The target was bacterial translation initiation factor IF-1.

Target sequence: MAKKDGAIEVEGRVIEPLPNAMFRIELENGHKVLAHISGKMRQHYIRILPEDRVVVELSPYDLSRGRIVYRYK

Starting antibody Fv, numbered sequentially along each chain: VH: EVQLVQSGAEVKKPGSSVKVSCKASGGTFRDDRISWVRQAPGQGLEWMGVIYPILDKTNYAQKFQGRVTITADESTSTAYMELSSLRSEDTAVYYCARRTDLGLLFDSWGQGTLVTVSS VL: NFMLTQPHSVSESPGKTVTISCTRSSGSIEPRELQWYQQRPGSAPTTVIYEGSKRPSGVPDRFSGSIDSSSNSASLTISGLKTEDEADYYCQSFDKSTHYFVFGGGTKLTVL

Structure prediction before any mutation:
């Protein structure tokens, strides 16, 4: 895991979109998290679709929540 | 509610290893974040590292990198801390402490495990 | 990388008020990242203040916490001091860059 600021980054699969630009993501171990897309990805109009592989930066306060910081092609 | 029960006191020789267990009950172990904190006699609290069982990821304080290994067994709801190459300076009470989805508070602590390193 | 500095010891008489400081050496002190623990001899720490000023259930309201952004410090205040308050007190924070937890050096409170 590459971190510049000590963030917890994990890989997961997009299960479904949710209201307010949120997404349900399943990690390799079956753990599910709720994530929003990062502001930078939103600015570049990156679309997130079911089954996309993504990198999620998890909140240190709540490991069930994070933000999507990267989408694999 | 959530209880953390640790293994008993140990007496070790310099150069050996110790493995302390921390059994959690009364909660969902996968969601816990288990840290290990030690306290040498007459000294303060010193954070050693954490495991995130749901992620199977660890983060170790620089001082202990290379000597500490923290693991978790979800099937028994037990976290472990192993400290190798023991020195007399490692004599301390070792605590496990839990952090849940309530932010950065250690809201439950084990009773502590005294590890004595002596010749 | 930061330190939390506490006075080594403080003392005060029963019924009086004591304040224990906790100063962060670098980076801003944030309430959400700031906890206070009490540790009596032979026992594990217990929480008296979390998130800068919040009290867990069962902690008397004579325990209070505050943050002073201008001095980059937190304070634990114990009013109506009782002999049972004699203990060690630790502040704790979080380093966002390393995700390390950092404890202050501890303060021994003596009630005489």
């Amino acid at each position: 895991m590459a971190k510049k600021d000590g963030a917890i980054e994990v890989e997961g699969r997009v299960i479904e979109p949710l209201p307010n630009a949120m997404f349900r993501i399943e990690l390799e171990n079956g753990h599910k998290v709720l994530a929003h897309i990062s502001g930078k990805m939103r600015q570049h109009y990156i679309r997130i679709l079911p089954e996309d592989r993504v990198v999620v930066e998890l909140s240190p306060y709540d490991l069930s929540r994070g933000r999507i910081v990267y989408r694999y092609k | 509610e959530v209880q953390l029960v640790q293994s008993g006191a140990e007496v070790k020789k310099p150069g050996s290893s110790v493995k302390v267990s921390c059994k959690a009950s009364g909660g969902t172990f996968r969601d816990d974040r288990i840290s290990w904190v030690r306290q040498a006699p007459g000294q303060g609290l010193e954070w050693m590292g954490v495991i995130y069982p749901i992620l199977d990821k660890t983060n170790y304080a620089q001082k202990f990198q290379g000597r500490v290994t923290i693991t978790a067994d979800e099937s028994t709801s037990t976290a472990y801390m192993e400290l190798s190459s023991l020195r007399s300076e490692d004599t301390a009470v070792y605590y496990c402490a839990r952090r849940t989805d309530l932010g950065l508070l250690f809201d439950s602590w084990g009773q502590g495990t005294l590890v004595t390193v002596s010749s | 990388n930061f330190m939390l500095t506490q006075p080594h010891s403080v003392s005060e008489s029963p019924g009086k008020t004591v304040t224990i400081s906790c100063t962060r050496s670098s980076g801003s002190i944030e309430p959400r990242e700031l906890q206070w623990y009490q540790q009596r001899p032979g026992s594990a720490p217990t929480t008296v203040i979390y998130e800068g000023s919040k009290r867990p259930s069962g902690v008397p309201d004579r325990f209070s916490g505050s943050i002073d952004s201008s001095s980059n410090s937190a304070s634990l205040t114990i009013s109506g001091l009782k002999t049972e308050d004699e203990a060690d007190y630790y502040c704790q924070s979080f380093d966002k860059s390393t995700h390390y937890f950092v404890f202050g050096g501890g303060t021994k409170l003596t009630v005489l």

All structures and binding effects described here were predicted by computation, and none was measured.

The first variant, VH G103S, decreased predicted affinity. The glycine, in CDR-H3, only grazed the target's P60 and Y61, and with serine in its place the complex could not be modelled reliably. Glycine needs little room and allows backbone shapes that other residues resist, so even a small side chain may have disturbed the loop.

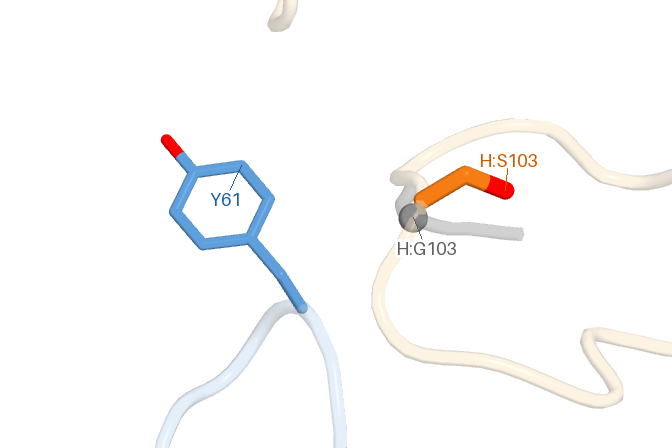
VH G103S laid onto the parent's pose, with the old residue in gray, the new side chain in orange and target Y61 in blue. Throughout, dashed lines are the polar contacts of just the one model drawn; a bond that most other predictions lack is treated as absent in the text.

Predicted affinity also fell with VH K57V in CDR-H2. The lysine had brushed the target's M1, E9 and V10, whereas the valine variant had no dependable binding arrangement. A short, branched, nonpolar side chain may have been a poor substitute for one that could reach polar groups on the target's strand.

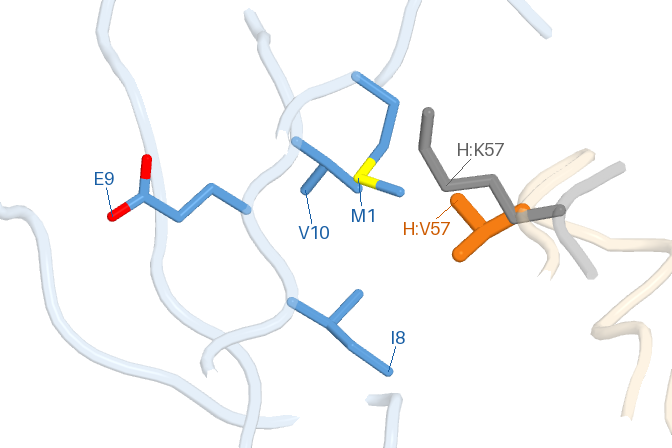
VH K57V beside target M1, I8, E9 and V10.

VH L55F, in the same loop, increased predicted affinity. Leucine had rested against the target's L58 and L63. Phenylalanine kept those contacts and also reached I8, V10, L27 and H31, suggesting that the larger ring filled this mostly hydrophobic patch more completely. This variant became the parent sequence, the base for further mutations.

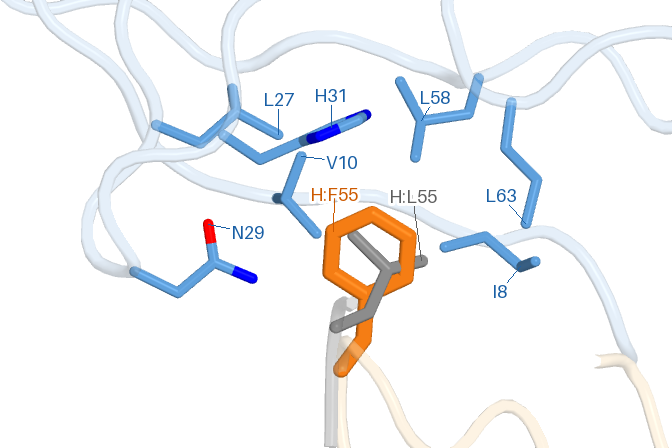
VH L55F with target I8, V10, L27, N29, H31, L58 and L63.

Back in CDR-H3, VH G103R lowered predicted affinity. Glycine's light contact with the target's P60 and Y61 gave way to a complex whose geometry was uncertain. Since small serine and long, charged arginine both fared poorly, the likely problem was having a side chain here at all.

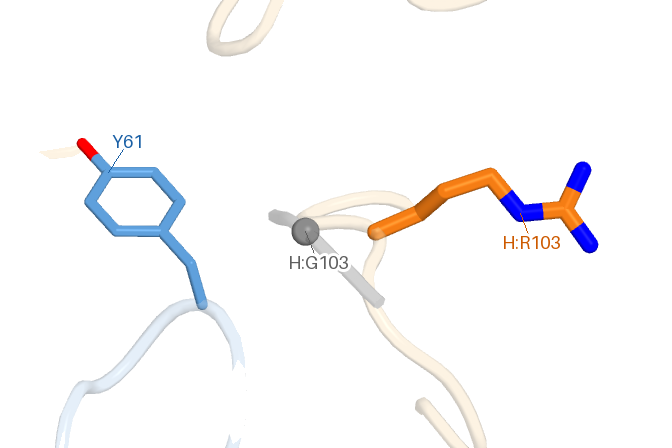
VH G103R next to target Y61.

VL F94M, in CDR-L3, brought a decrease in predicted affinity. Both residues lay against the target's P60, but a flat aromatic ring may suit proline better than a flexible methionine does. Elsewhere, VH R33 gained a hydrogen bond to the target backbone at P60 while VL H99 lost its own at G6, so the cost may have been partly indirect.

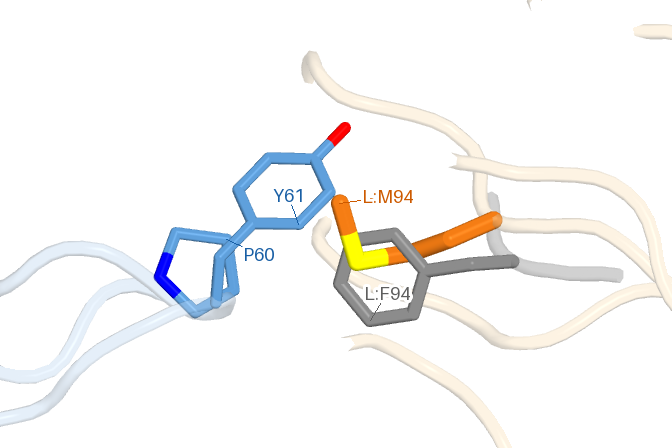
VL F94M alongside target P60 and Y61.

With VL H99N, also in CDR-L3, predicted affinity was essentially unchanged. Histidine had packed against the target's G6, A7 and P60 and hydrogen-bonded to the G6 backbone. Asparagine gave up the packing but kept the bond, which suggested that the polar interaction mattered more. The parent sequence retained histidine.

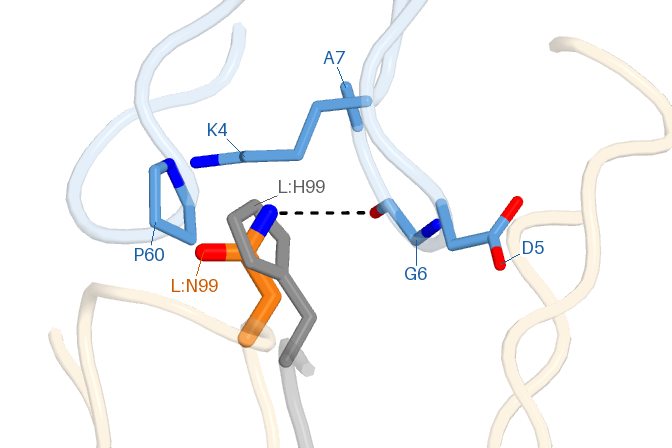
VL H99N with target K4, D5, G6, A7 and P60.

The CDR-H2 mutation VH I54H cut predicted affinity sharply. Isoleucine had leaned on the target's H31 while its backbone hydrogen-bonded to the target's N29. With histidine, the antibody could not be placed with any certainty. The more polar, differently shaped ring may have fitted badly and unsettled the loop that also carried VH F55.

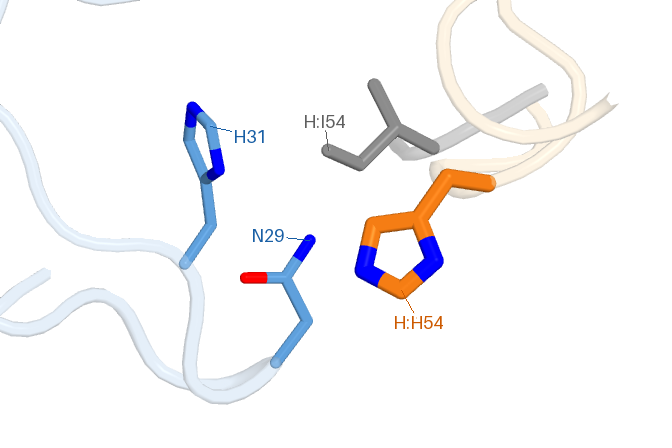
VH I54H laid onto the parent's pose, near target N29 and H31.

VH L104N in CDR-H3 reduced predicted affinity. Leucine had covered the target's P60 and Y61, and the asparagine variant yielded no trustworthy model of the complex. Those rings offer largely nonpolar faces, which a small amide was probably ill suited to cover.

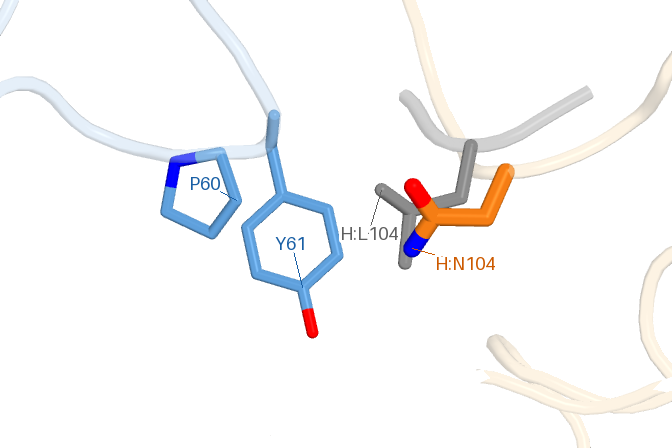
VH L104N beside target P60 and Y61.

The paired mutations VH L102K + VL E30D produced a large increase in predicted affinity. Neither original residue had made lasting contact with the target. The new lysine in CDR-H3 lay against the target's D62, the aspartate in CDR-L1 just reached the target's Y61, and VH R99 gained packing against the target's L63. A positive charge beside acidic D62 was a plausible explanation, although neither mutation was tested alone. Both were carried into the parent sequence.

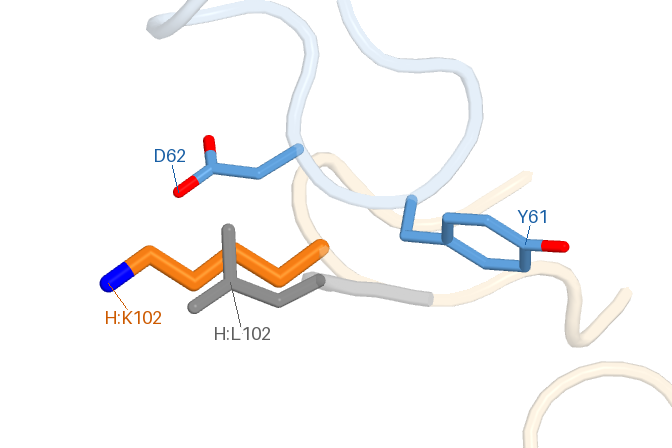
VH L102K with target Y61 and D62.

Predicted affinity dropped with VH R99Y in CDR-H3. Arginine had donated a hydrogen bond to the target's P60 backbone and packed against L63, while tyrosine held no consistent contact. VH R33 picked up a bond to that backbone, and VH K57 and VH L104 gained packing against the target's I8 and P60, respectively. However, VH K57 lost a hydrogen bond to the target's E9 backbone. The new contacts apparently did not make up for the lost ones.

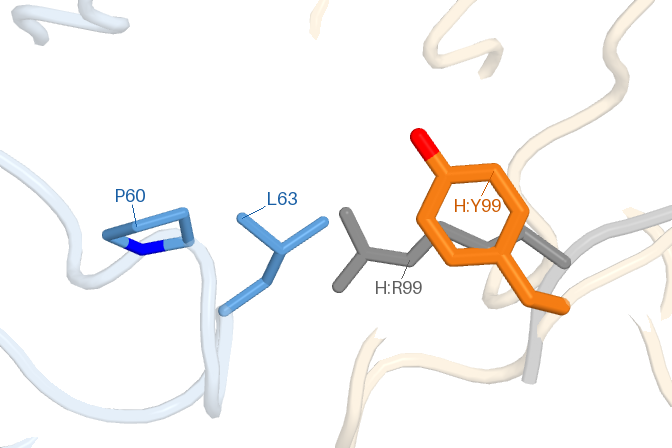
VH R99Y near target P60 and L63.

Combining VH R30S + VL H99N led to a steep decrease in predicted affinity. The CDR-H1 arginine had only skimmed the target's N29, and serine made no stable contact. The VL asparagine this time lacked the hydrogen bond to the target's G6 and merely brushed G6, A7 and P60. VL H99N had been neutral in an earlier parent sequence, so the loss could have come from VH R30S, from the pairing or from the changed background.

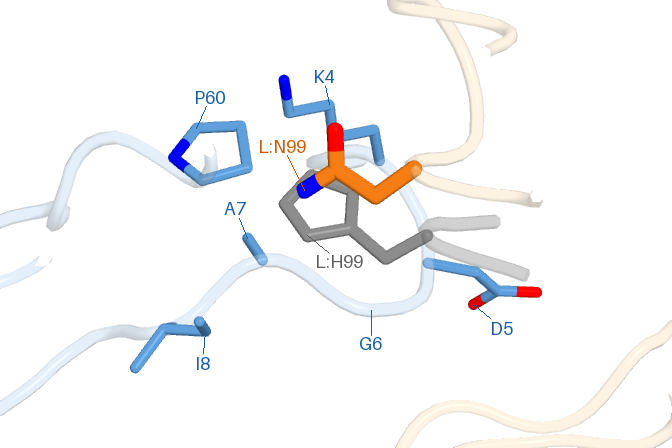
VL H99N with target K4, D5, G6, A7, I8 and P60.

VH Y52L + VH D101Y also decreased predicted affinity greatly. In the parent sequence, the CDR-H2 tyrosine packed against the target's I8 and L63, and the CDR-H3 aspartate sat near the similarly charged target residue D62. The variant's binding mode could not be established. Any relief from charge repulsion may have been outweighed by losing an aromatic ring at VH 52 or adding a bulky one at VH 101, but the effects could not be separated.

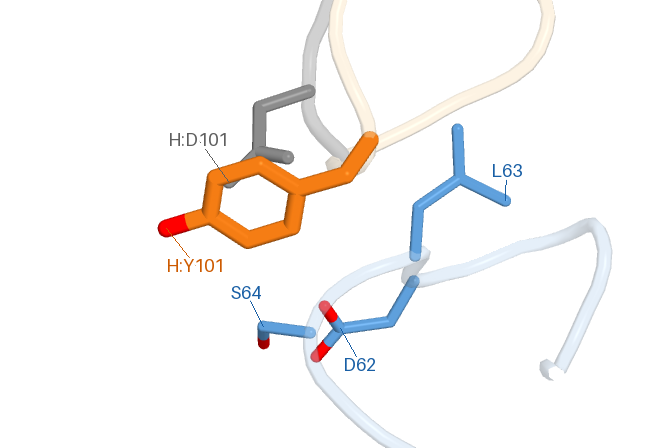
VH D101Y laid onto the parent's pose, with target D62, L63 and S64.

A large fall in predicted affinity followed VH I54L + VH K102L. Locally, little changed: VH L54 kept the backbone hydrogen bond to the target's N29 and the packing against H31, and VH L102 still touched the target's D62. Elsewhere, VH K57 lost its bond to the target's E9 backbone, and VH R99 came away from the target's L63. Leucine could not complement the charge of D62, and altered branching at VH 54 may have shifted CDR-H2, so either mutation could have contributed.

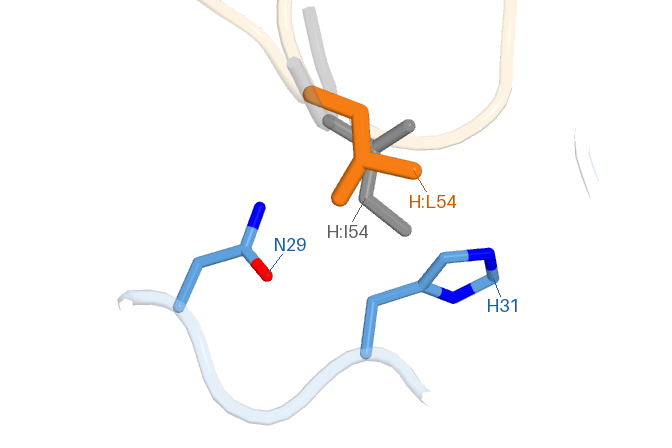
VH I54L beside target N29 and H31.

VH L104F decreased predicted affinity. Leucine in this parent sequence contacted the target's Y61, and phenylalanine reached both P60 and Y61, so the contacts did not explain the loss. Together with the asparagine result, it hinted that this CDR-H3 position preferred leucine's particular size and nonpolar shape.

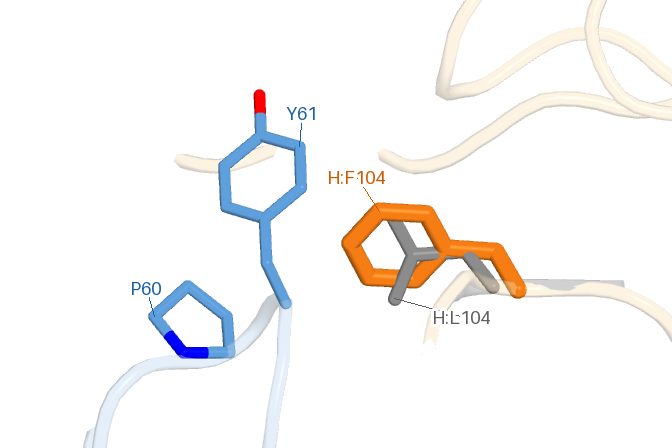
VH L104F with target P60 and Y61.

In CDR-H1, VH R33F raised predicted affinity. Both side chains packed against the target's L63, but an uncharged ring was probably a better neighbor for that leucine. CDR-H3 may have benefited too, since VH D101 gained packing against the target's L63 and VH K102 gained a hydrogen bond to the target's S64. The mutation was kept.

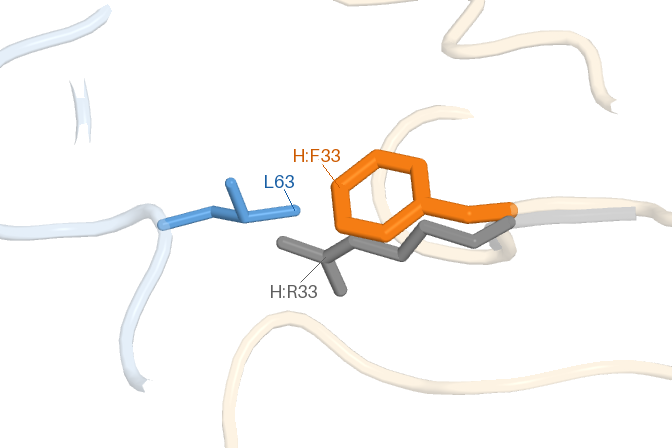
VH R33F next to target L63.

The best design overall carried VH R33F + VH L55F + VH L102K + VL E30D. Its predicted affinity was far above that of the starting antibody, and its interface was modelled with confidence.

Final sequence: VH: EVQLVQSGAEVKKPGSSVKVSCKASGGTFRDDFISWVRQAPGQGLEWMGVIYPIFDKTNYAQKFQGRVTITADESTSTAYMELSSLRSEDTAVYYCARRTDKGLLFDSWGQGTLVTVSS VL: NFMLTQPHSVSESPGKTVTISCTRSSGSIDPRELQWYQQRPGSAPTTVIYEGSKRPSGVPDRFSGSIDSSSNSASLTISGLKTEDEADYYCQSFDKSTHYFVFGGGTKLTVL

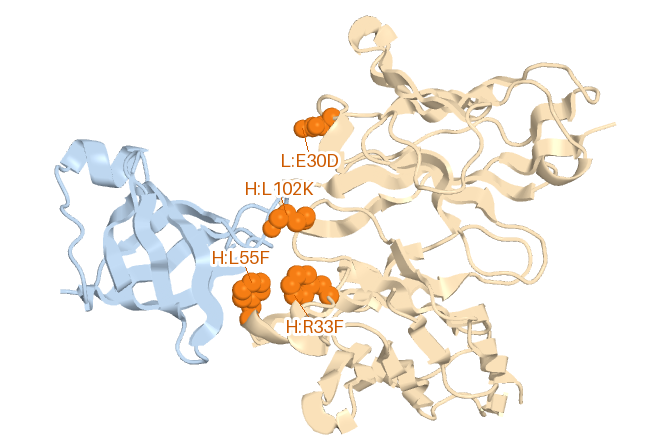
The whole final complex, with the target in pale blue, the antibody in pale orange and side chains that differ from the start as orange spheres.

Against IF-1, the predictions favored broad nonpolar coverage of the target patch formed by I8, V10, L27, H31, L58 and L63. Phenylalanine at VH 55 spanned it, supported by aromatic residues at VH 33 and VH 52 and isoleucine at VH 54. Around the target's P60 and Y61, they favored phenylalanine at VL 94, leucine at VH 104 and glycine at VH 103, whose backbone hydrogen-bonded to that of Y61 in the final model. VL R32 and VL E33 also contacted that tyrosine but were never varied.

The preferred polar residues were long and positively charged at VH 57 and VH 99, where lysine and arginine reached the target backbone at E9 and P60, respectively. The best design also had lysine at VH 102, forming a salt bridge with the target's D62, and a hydrogen-bonding side chain at VL 99 for the target's G6 backbone. The predictions argued against adding a side chain at VH 103, putting polar residues at VH 54 or VH 104, and trading those backbone-binding side chains for valine or tyrosine. Extra aromatic bulk was favored on the hydrophobic patch, but not at VH 99 or VH 104.